User: A phenylalanine on one strand of a Paraburkholderia porin lies where a 65-residue minibinder brings its own strand and helix together. How does the binder meet this site?

The target sequence is MSPPFTGWGFSSPFVTSPTGAGTDQQRFFGVGANYDFGFVNVLASYTNVLFNYSDSSGLRLQNGELGVYKRFTPAWLVGVSYVYTAGDYSGGRSPHYNQVTLATDYLLSKRTDLFLTGIYQRASGPGAFAQIYTTTASSSHSQTLVQAGIRHRF

The starting binder is GELDIELFFLDEDIRSGRPPTVLIQLLNSDDVEFAEYFVRRFSQYLPSPEARAAVERALEELRRR

A model of the two together, with the target as the first chain:
Amino acid sequence: MSPPFTGWGFSSPFVTSPTGAGTDQQRFFGVGANYDFGFVNVLASYTNVLFNYSDSSGLRLQNGELGVYKRFTPAWLVGVSYVYTAGDYSGGRSPHYNQVTLATDYLLSKRTDLFLTGIYQRASGPGAFAQIYTTTASSSHSQTLVQAGIRHRF
Amino acid sequence: GELDIELFFLDEDIRSGRPPTVLIQLLNSDDVEFAEYFVRRFSQYLPSPEARAAVERALEELRRR
């Protein structure tokens, strides 16, 4: 059973440096765990991402995630997760991000489901604005994204 | 309960022109669906189509088990 937190078009703003430089080298390490308690699933992960940019600057991101999800009926899955992201740029900037996701998925049939996902992120630290969101740059430290839809497999 | 643990590693030096190195390892589990979830969740950080293709090949290797 997959957690309901899978990405819906999110792309990282960190692939390009603050000055517009692309990534020359990346190193990524991650560990994830999922435990089925029977009445609920709990997941946790840690990832460490290094970006070395073409302008000789770099970024290290550390992400910690904790999530819980439960299938309340054969048709209905609900989950909540929290992600903390700490960034360290080679120039001394250290932004950090707190993100909460609420997701639900309801099967209308074997081939059709409804989904709803809400994401809230708060960015903190010098020069940290909501530029890691997929849709719109924010002039504030927080952004909310809601996605909803229906999927049908023919 | 069941415990699924996955390790993921990627290293890419775009300057070198060498293919990316990708390792995906399941511990105490053969749940490929969780492995796919975990890896795809972090695909947002991948800088190149080559890195994404290397990850997809590694996932296909897991599916053949």
């Amino acid at each position: 059973m997959s957690p309901p937190f899978t990405g819906w078009g999110f792309s990282s703003p960190f692939v390009t440096s603050p000055t517009g430089a692309g990534t020359d080298q990346q190193r990524f390490f991650g560990v994830g765990a999922n435990y089925d308690f029977g009445f609920v699933n709990v997941l946790a992960s840690y990832t460490n991402v290094l970006f070395n940019y073409s302008d000789s600057s770099g970024l290290r991101l550390q992400n910690g995630e904790l999530g819980v999800y439960k299938r309340f009926t054969p048709a209905w899955l609900v989950g909540v997760s929290y992600v903390y992201t700490a960034g360290d740029y080679s120039g001394g900037r250290s932004p950090h991000y707190n993100q909460v996701t609420l997701a639900t998925d309801y099967l209308l049939s074997k081939r059709t489901d409804l989904f709803l996902t809400g994401i809230y992120q708060r960015a903190s630290g010098p020069g940290a604005f909501a530029q890691i969101y997929t849709t719109t740059a924010s002039s504030s430290h927080s952004q909310t994204l809601v996605q909803a839809g229906i999927r049908h497999r023919f | 309960g069941e415990l699924d643990i996955e390790l993921f590693f990627l290293d890419e030096d775009i300057r070198s022109g060498r293919p990316p190195t990708v390792l995906i390892q399941l511990l105490n589990s053969d749940d490929v669906e969780f492995a796919e979830y975990f890896v795809r969740r972090f695909s947002q950080y991948l800088p190149s189509p080559e890195a994404r293709a290397a990850v997809e090949r590694a996932l296909e290797e897991l599916r053949r088990r």

Reply: That residue is the target's Phe28, touched by binder Phe8, Phe42 and Tyr45. The binder's first strand pairs backbone to backbone with the target stretch from Asp24 to Asp36, while its helix lays aromatic side chains across the sheet. All structures and binding effects here are computed, not measured, and may be mistaken.

User: What happens with Y37W in the helix and P47V in the loop after it?

Reply: Predicted affinity increases. Trp37 keeps the tyrosine's packing on target Pro3, Phe5, Thr6 and Leu43, and adds a hydrogen bond to the Phe5 backbone. Val47 still touches target Thr23 and Gln26, now reaches Val15 and Phe51, and forms a backbone hydrogen bond to Gln26, plausibly using the NH that proline lacks. Either replacement could be responsible, and both enter the parent sequence.

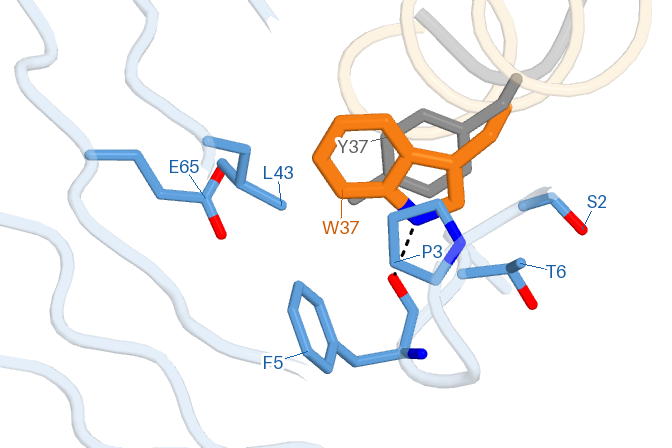
Y37W near target Pro3, Phe5, Thr6 and Leu43, with the old side chain gray, the new one orange and target residues blue. The close-ups each come from a single predicted structure, whose polar contacts are dashed; only those that persist from model to model count as bonds in the text.

User: How about D4N and L10P in the strand, with Y45A in the helix?

Reply: This is a large predicted loss. Ala45 still touches target Phe28 but gives up Phe14, Val49, Phe51, Leu61 and the hydrogen bond to Asn63. Pro10 stays against target Phe28, though proline generally suits paired strands poorly. Asn4's added contact with target Asn34 apparently cannot compensate.

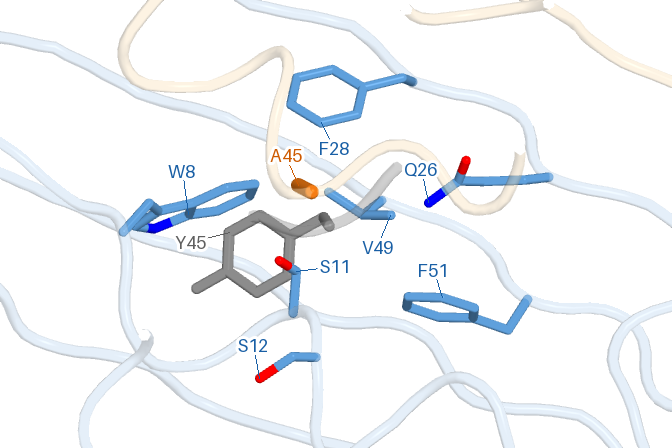
Y45A with target Phe28, Val49 and Phe51.

User: And F8K in the strand with Y45F?

Reply: Predicted affinity is much lower. Lys8 keeps its backbone pairing with target Gly30 but loses the ring's packing on Phe28. Phe45 retains the tyrosine's packing yet has no hydroxyl to bond with target Asn63. Either loss may matter.

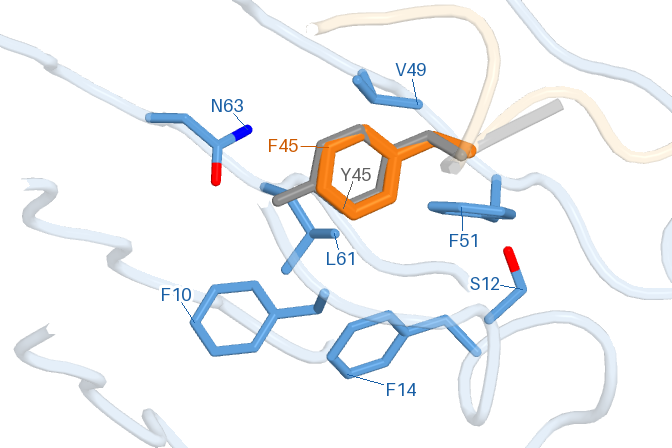
Y45F with target Val49, Phe51, Leu61 and Asn63.

User: What about E2K and E12H in the strand, and I14P just beyond it?

Reply: The design is a better predicted binder. Lys2 and His12 keep the backbone pairing with target Asp36 and Gln26. Pro14 loses isoleucine's packing on target Thr23 and its backbone bond to Asp24, while binder Asp11 and Asp13 gain contacts with target Gln25. Removing negative charge near the target's Asp36 might help, but the contacts give no clear explanation. All three replacements join the parent sequence.

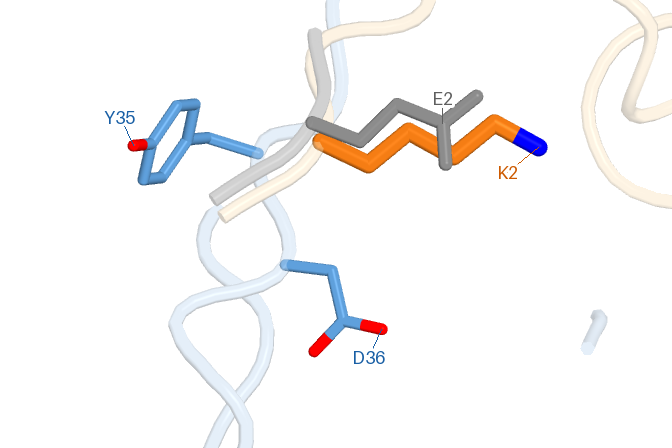
E2K beside target Tyr35 and Asp36.

User: What do L3T and D11L do in the strand?

Reply: Predicted affinity decreases sharply. Thr3 touches target Tyr35 as leucine does. Leu11 still lies against target Arg27, but cannot form aspartate's salt bridge to it or the hydrogen bond to Gln25. Losing those polar interactions is the likelier cause.

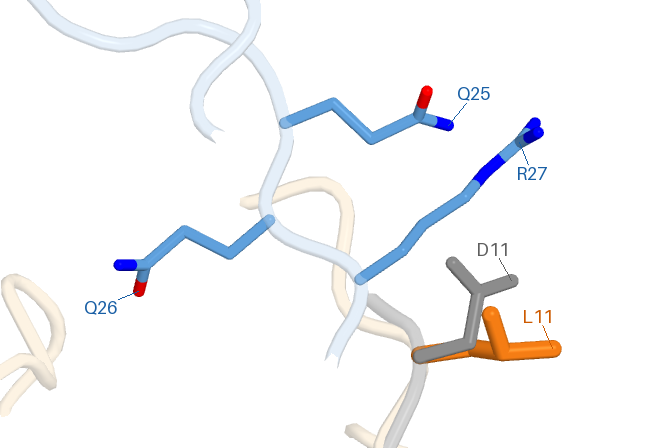
D11L with target Gln25, Gln26 and Arg27.

User: Suppose R15K in the loop accompanies Y45L.

Reply: That gives a poorer predicted binder. Lys15 preserves arginine's salt bridge to target Asp24. Leu45 touches target Phe28 but loses Ser12, Val49, Phe51, Leu61 and the bond to Asn63, suggesting that a shorter hydrophobic side chain cannot span this patch.

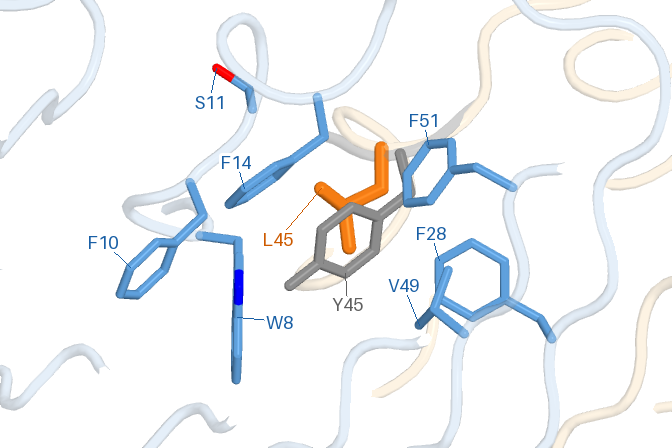
Y45L with target Phe28, Val49 and Phe51.

User: How does the design fare with E33M in the helix and L46M just after it?

Reply: Predicted affinity is lower. Glu33 hydrogen-bonds to target Met1 and Ser2, whereas Met33 has no stable contact. Met46 packs on target Phe28 like leucine, but neighboring binder Tyr45 loses its bond to target Asn63. The cost could come from either replacement.

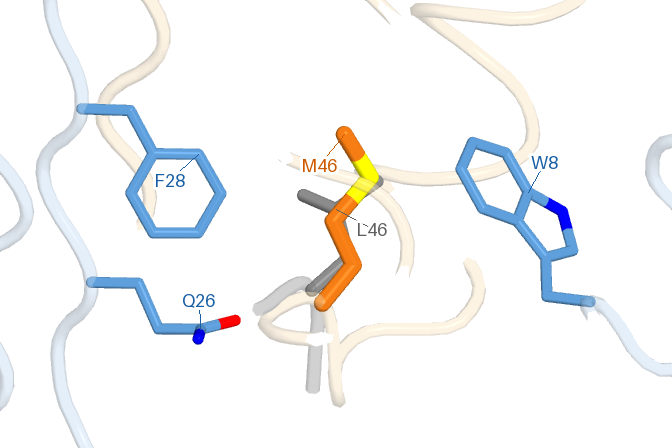
L46M with target Trp8, Gln26 and Phe28.

User: And the adjacent strand replacements F9V and L10N?

Reply: They bring a large predicted loss. Val9 no longer packs on target Arg27. Asn10 keeps its backbone pairing and contact with target Phe28 but loses Gln26, and a polar amide probably suits that aromatic neighbor less than leucine does. Binder Arg15 also loses its salt bridge to target Asp24.

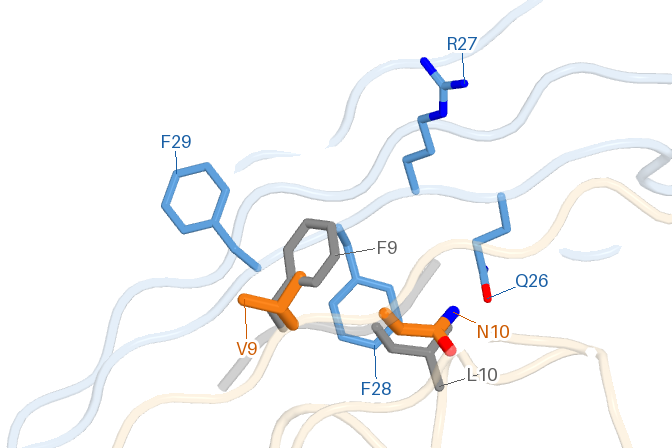
L10N and F9V with target Gln26, Arg27, Phe28 and Phe29.

User: What follows from P14H, E33D and the helix replacement F42V?

Reply: Predicted affinity decreases. Phe42 covers target Phe28, Phe29, Thr47 and Val49, while the smaller Val42 reaches only Phe28. The shorter Asp33 loses the hydrogen bonds to target Met1 and Ser2. These losses appear to outweigh any benefit from His14 regaining contact with target Thr23 and Asp24.

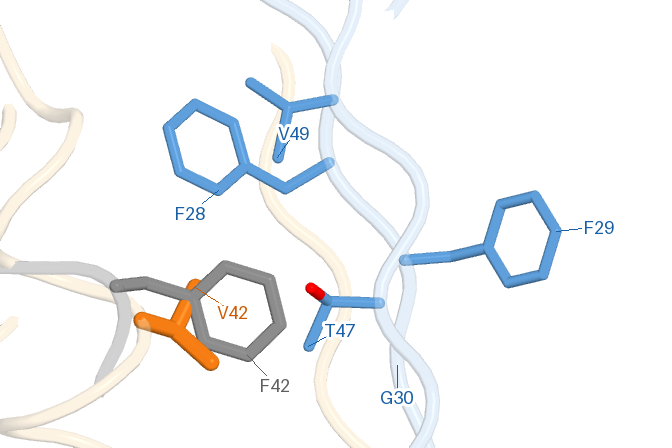
F42V with target Phe28, Phe29, Thr47 and Val49.

User: What if the strand takes E6L and the helix W37F and F42Y?

Reply: The result is a poorer predicted binder. Leu6 keeps the backbone pairing with target Gly32, and Phe37 touches target Pro3, Phe5 and Leu43 as tryptophan does. Tyr42 gains hydrogen bonds to target Ser45 and Glu65 but loses Phe29 and Val49. That trade may be unfavorable, though this design does not isolate it.

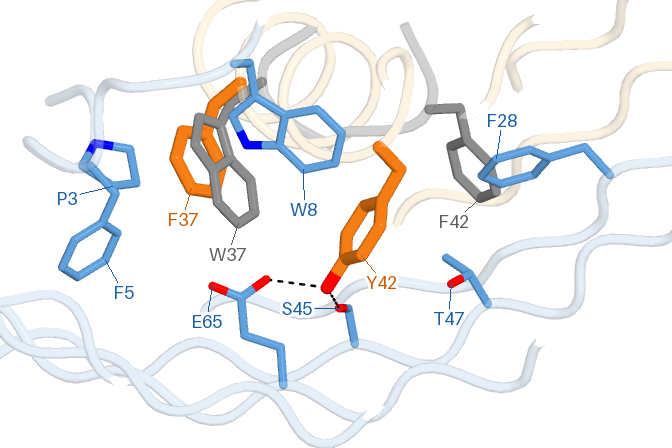
F42Y and W37F with target Pro3, Phe5, Phe28, Ser45, Thr47 and Glu65.

User: And F42Y with R40K, also in the helix?

Reply: Predicted affinity is again lower. Neither arginine nor lysine at binder position 40 contacts the target consistently, and Tyr42 makes the same trade as before. This points more firmly to the tyrosine, whose new hydrogen bonds may not repay the lost packing and the cost of shedding water from a hydroxyl.

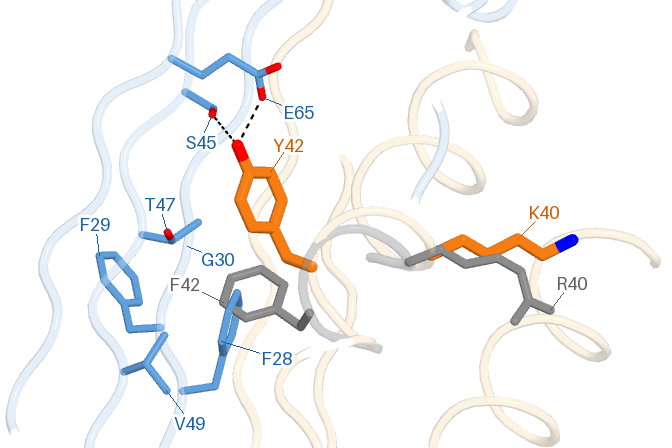
F42Y and R40K with target Phe28, Phe29, Ser45, Val49 and Glu65.

User: What about H12Y with P14I?

Reply: It is a predicted loss. Tyr12 keeps the backbone bond to target Gln26, and Ile14 recovers its original contacts with Thr23 and Asp24. Meanwhile binder Asp11 stops packing on target Arg27, and binder Asp13 leaves Gln25. More contact at position 14 may come at its neighbors' expense, but Tyr12 could also contribute.

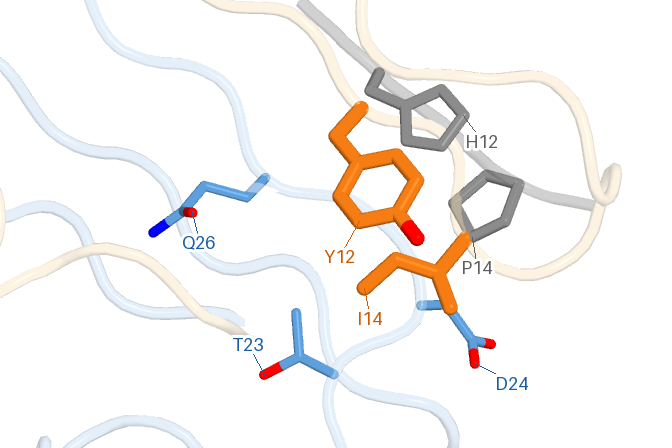
H12Y and P14I with target Thr23, Asp24 and Gln26.

User: How do F9Y, D11Y and the loop replacement D13E compare with the parent sequence?

Reply: Predicted affinity decreases. Tyr9 adds a hydrogen bond to target Arg27, and Glu13 touches Gln25 as aspartate does. Tyr11 packs on both target residues but forfeits the salt bridge and hydrogen bond. As with Leu11, packing seems a poor substitute for a carboxylate here.

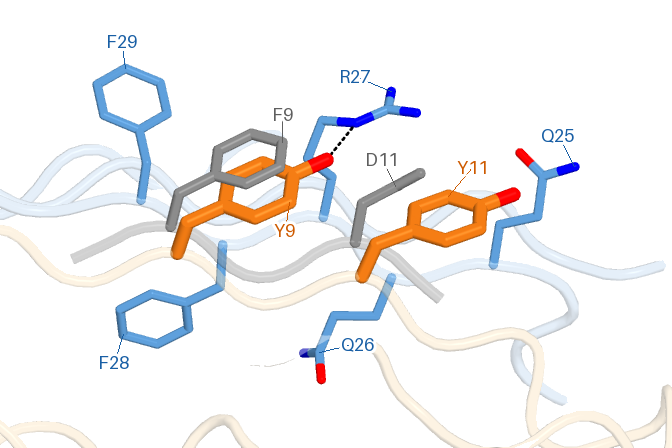
D11Y and F9Y with target Gln25, Arg27 and Phe29.

User: What comes of E33M, F38V and Y45E, all in the helix?

Reply: This is a far poorer predicted binder. Phe38 lies over target Gly30, Val31, Gly32, Ser45 and Thr47, where the glycines leave room for a ring, and Val38 merely grazes Gly32. Glu45 bonds to target Ser12 and Tyr133 but abandons Val49, Phe51, Leu61 and Asn63. Met33 exchanges hydrogen bonds for packing on target Met1. Removing both rings probably accounts for much of the loss.

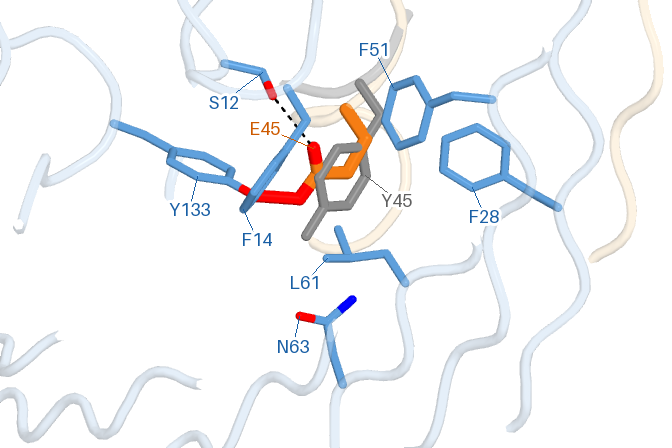
Y45E with target Ser12, Phe28, Phe51, Leu61, Asn63 and Tyr133.

User: And H12Y with V47P?

Reply: Predicted affinity is lower. Tyr12 again preserves backbone pairing. Pro47 touches target Val15 and Gln26 but loses Thr23 and the backbone hydrogen bond to Gln26. That fits a role for valine's NH, although Tyr12 also appears in an earlier design with a predicted loss.

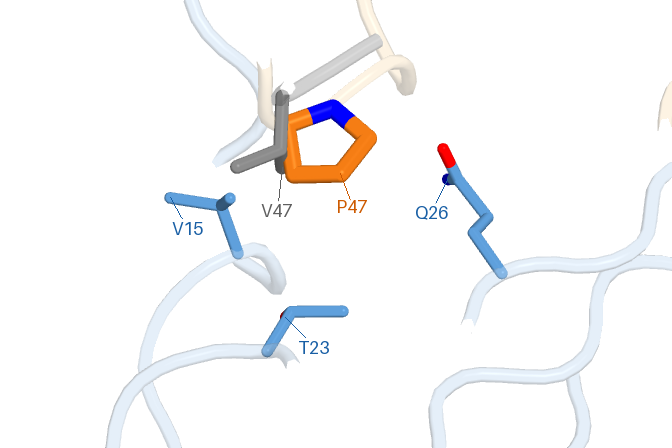
V47P with target Val15, Thr23 and Gln26.

User: What happens with L3N, R15Y and W37D?

Reply: Predicted affinity decreases greatly, and the binder cannot be placed reliably, so its new contacts are unknown. In the parent sequence, Leu3 packs on target Tyr35, Arg15 forms a salt bridge with Asp24, and Trp37 rests on Pro3, Phe5 and Leu43. Each replacement removes chemistry suited to those partners, so none can be singled out.

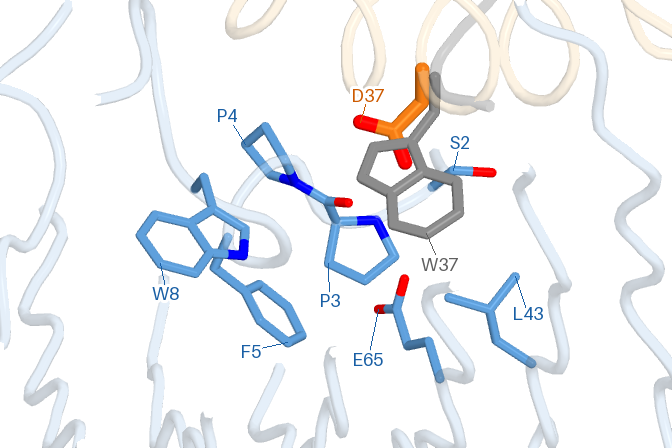
W37D with target Pro3, Phe5 and Leu43.

User: How about L10Q, P14L and L46M?

Reply: The predicted loss is large. Gln10, like Asn10, stays on target Phe28 but loses Gln26. Leu14 gains contacts from target Thr23 to Gln25, as binder Asp11 and Asp13 lose packing. Met46 still touches target Phe28. A polar residue at position 10 is a plausible cause, though both other positions also change in earlier designs with predicted losses.

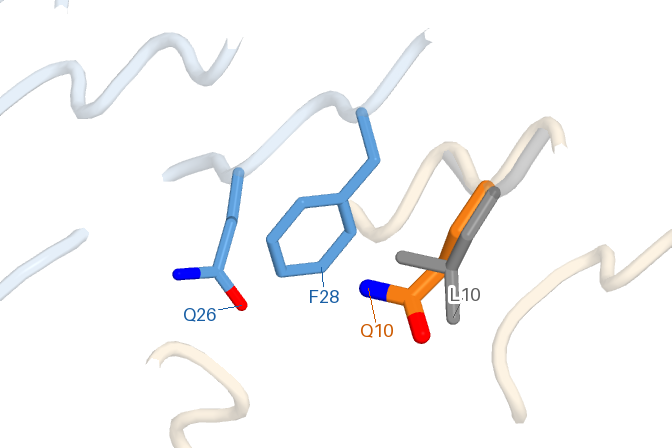
L10Q with target Gln26 and Phe28.

User: And L3I, L7I and F9M along the strand?

Reply: Predicted affinity is essentially unchanged. Ile3 keeps the packing on target Tyr35, Ile7 only brushes Val31 where leucine packs against it, and Met9 shifts from target Arg27 to Phe29. These positions seem to tolerate some hydrophobic exchanges. The parent sequence stays as it is.

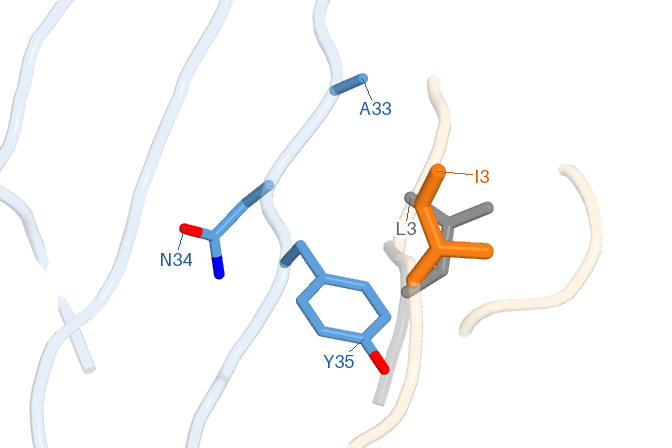
L3I with target Ala33, Asn34 and Tyr35.

User: Which design comes out best, and what does this target want?

Reply: The best carries E2K, E12H, I14P, Y37W and P47V. Its predicted affinity is far higher than the starting binder's, and its interface is modelled with confidence.

Its sequence is GKLDIELFFLDHDPRSGRPPTVLIQLLNSDDVEFAEWFVRRFSQYLVSPEARAAVERALEELRRR

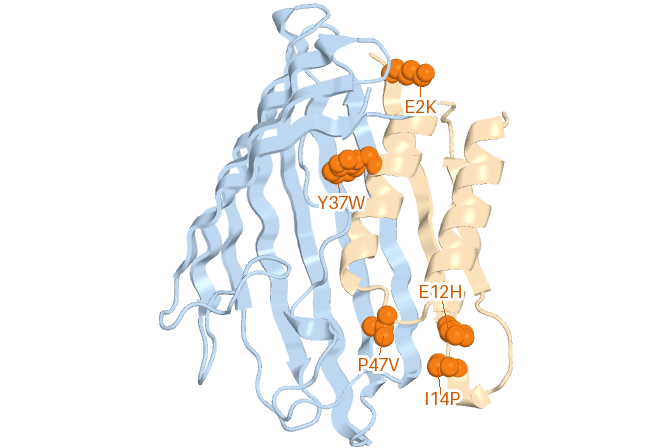
The final complex, with the target pale blue, the binder pale orange and side chains that differ from the start as orange spheres.

The predictions favor a binder strand paired with the target from Gln26 to Asp36, with hydrophobic side chains around target Phe28: binder Phe8, Leu10, Phe42 and Leu46. Along the helix they favor large rings, with Trp37 against target Pro3, Phe5 and Leu43, Phe38 over the glycines, and Tyr45 spanning the hydrophobic patch to bond with Asn63.

At the edges, they favor binder Asp11 opposite target Arg27, a positive residue at 15 near target Asp24, Glu33 by the target's N-terminus, and Val47 with a backbone NH available to target Gln26. Binder positions 3, 7 and 9 allow some hydrophobic variety, and proline at 14 fits despite making little contact.

They argue against shrinking the helix's rings, adding a hydroxyl at 42 or removing one at 45, putting polar residues or proline at 10, and losing the charge at 11. Because the replacements come in groups, each of these preferences remains an inference.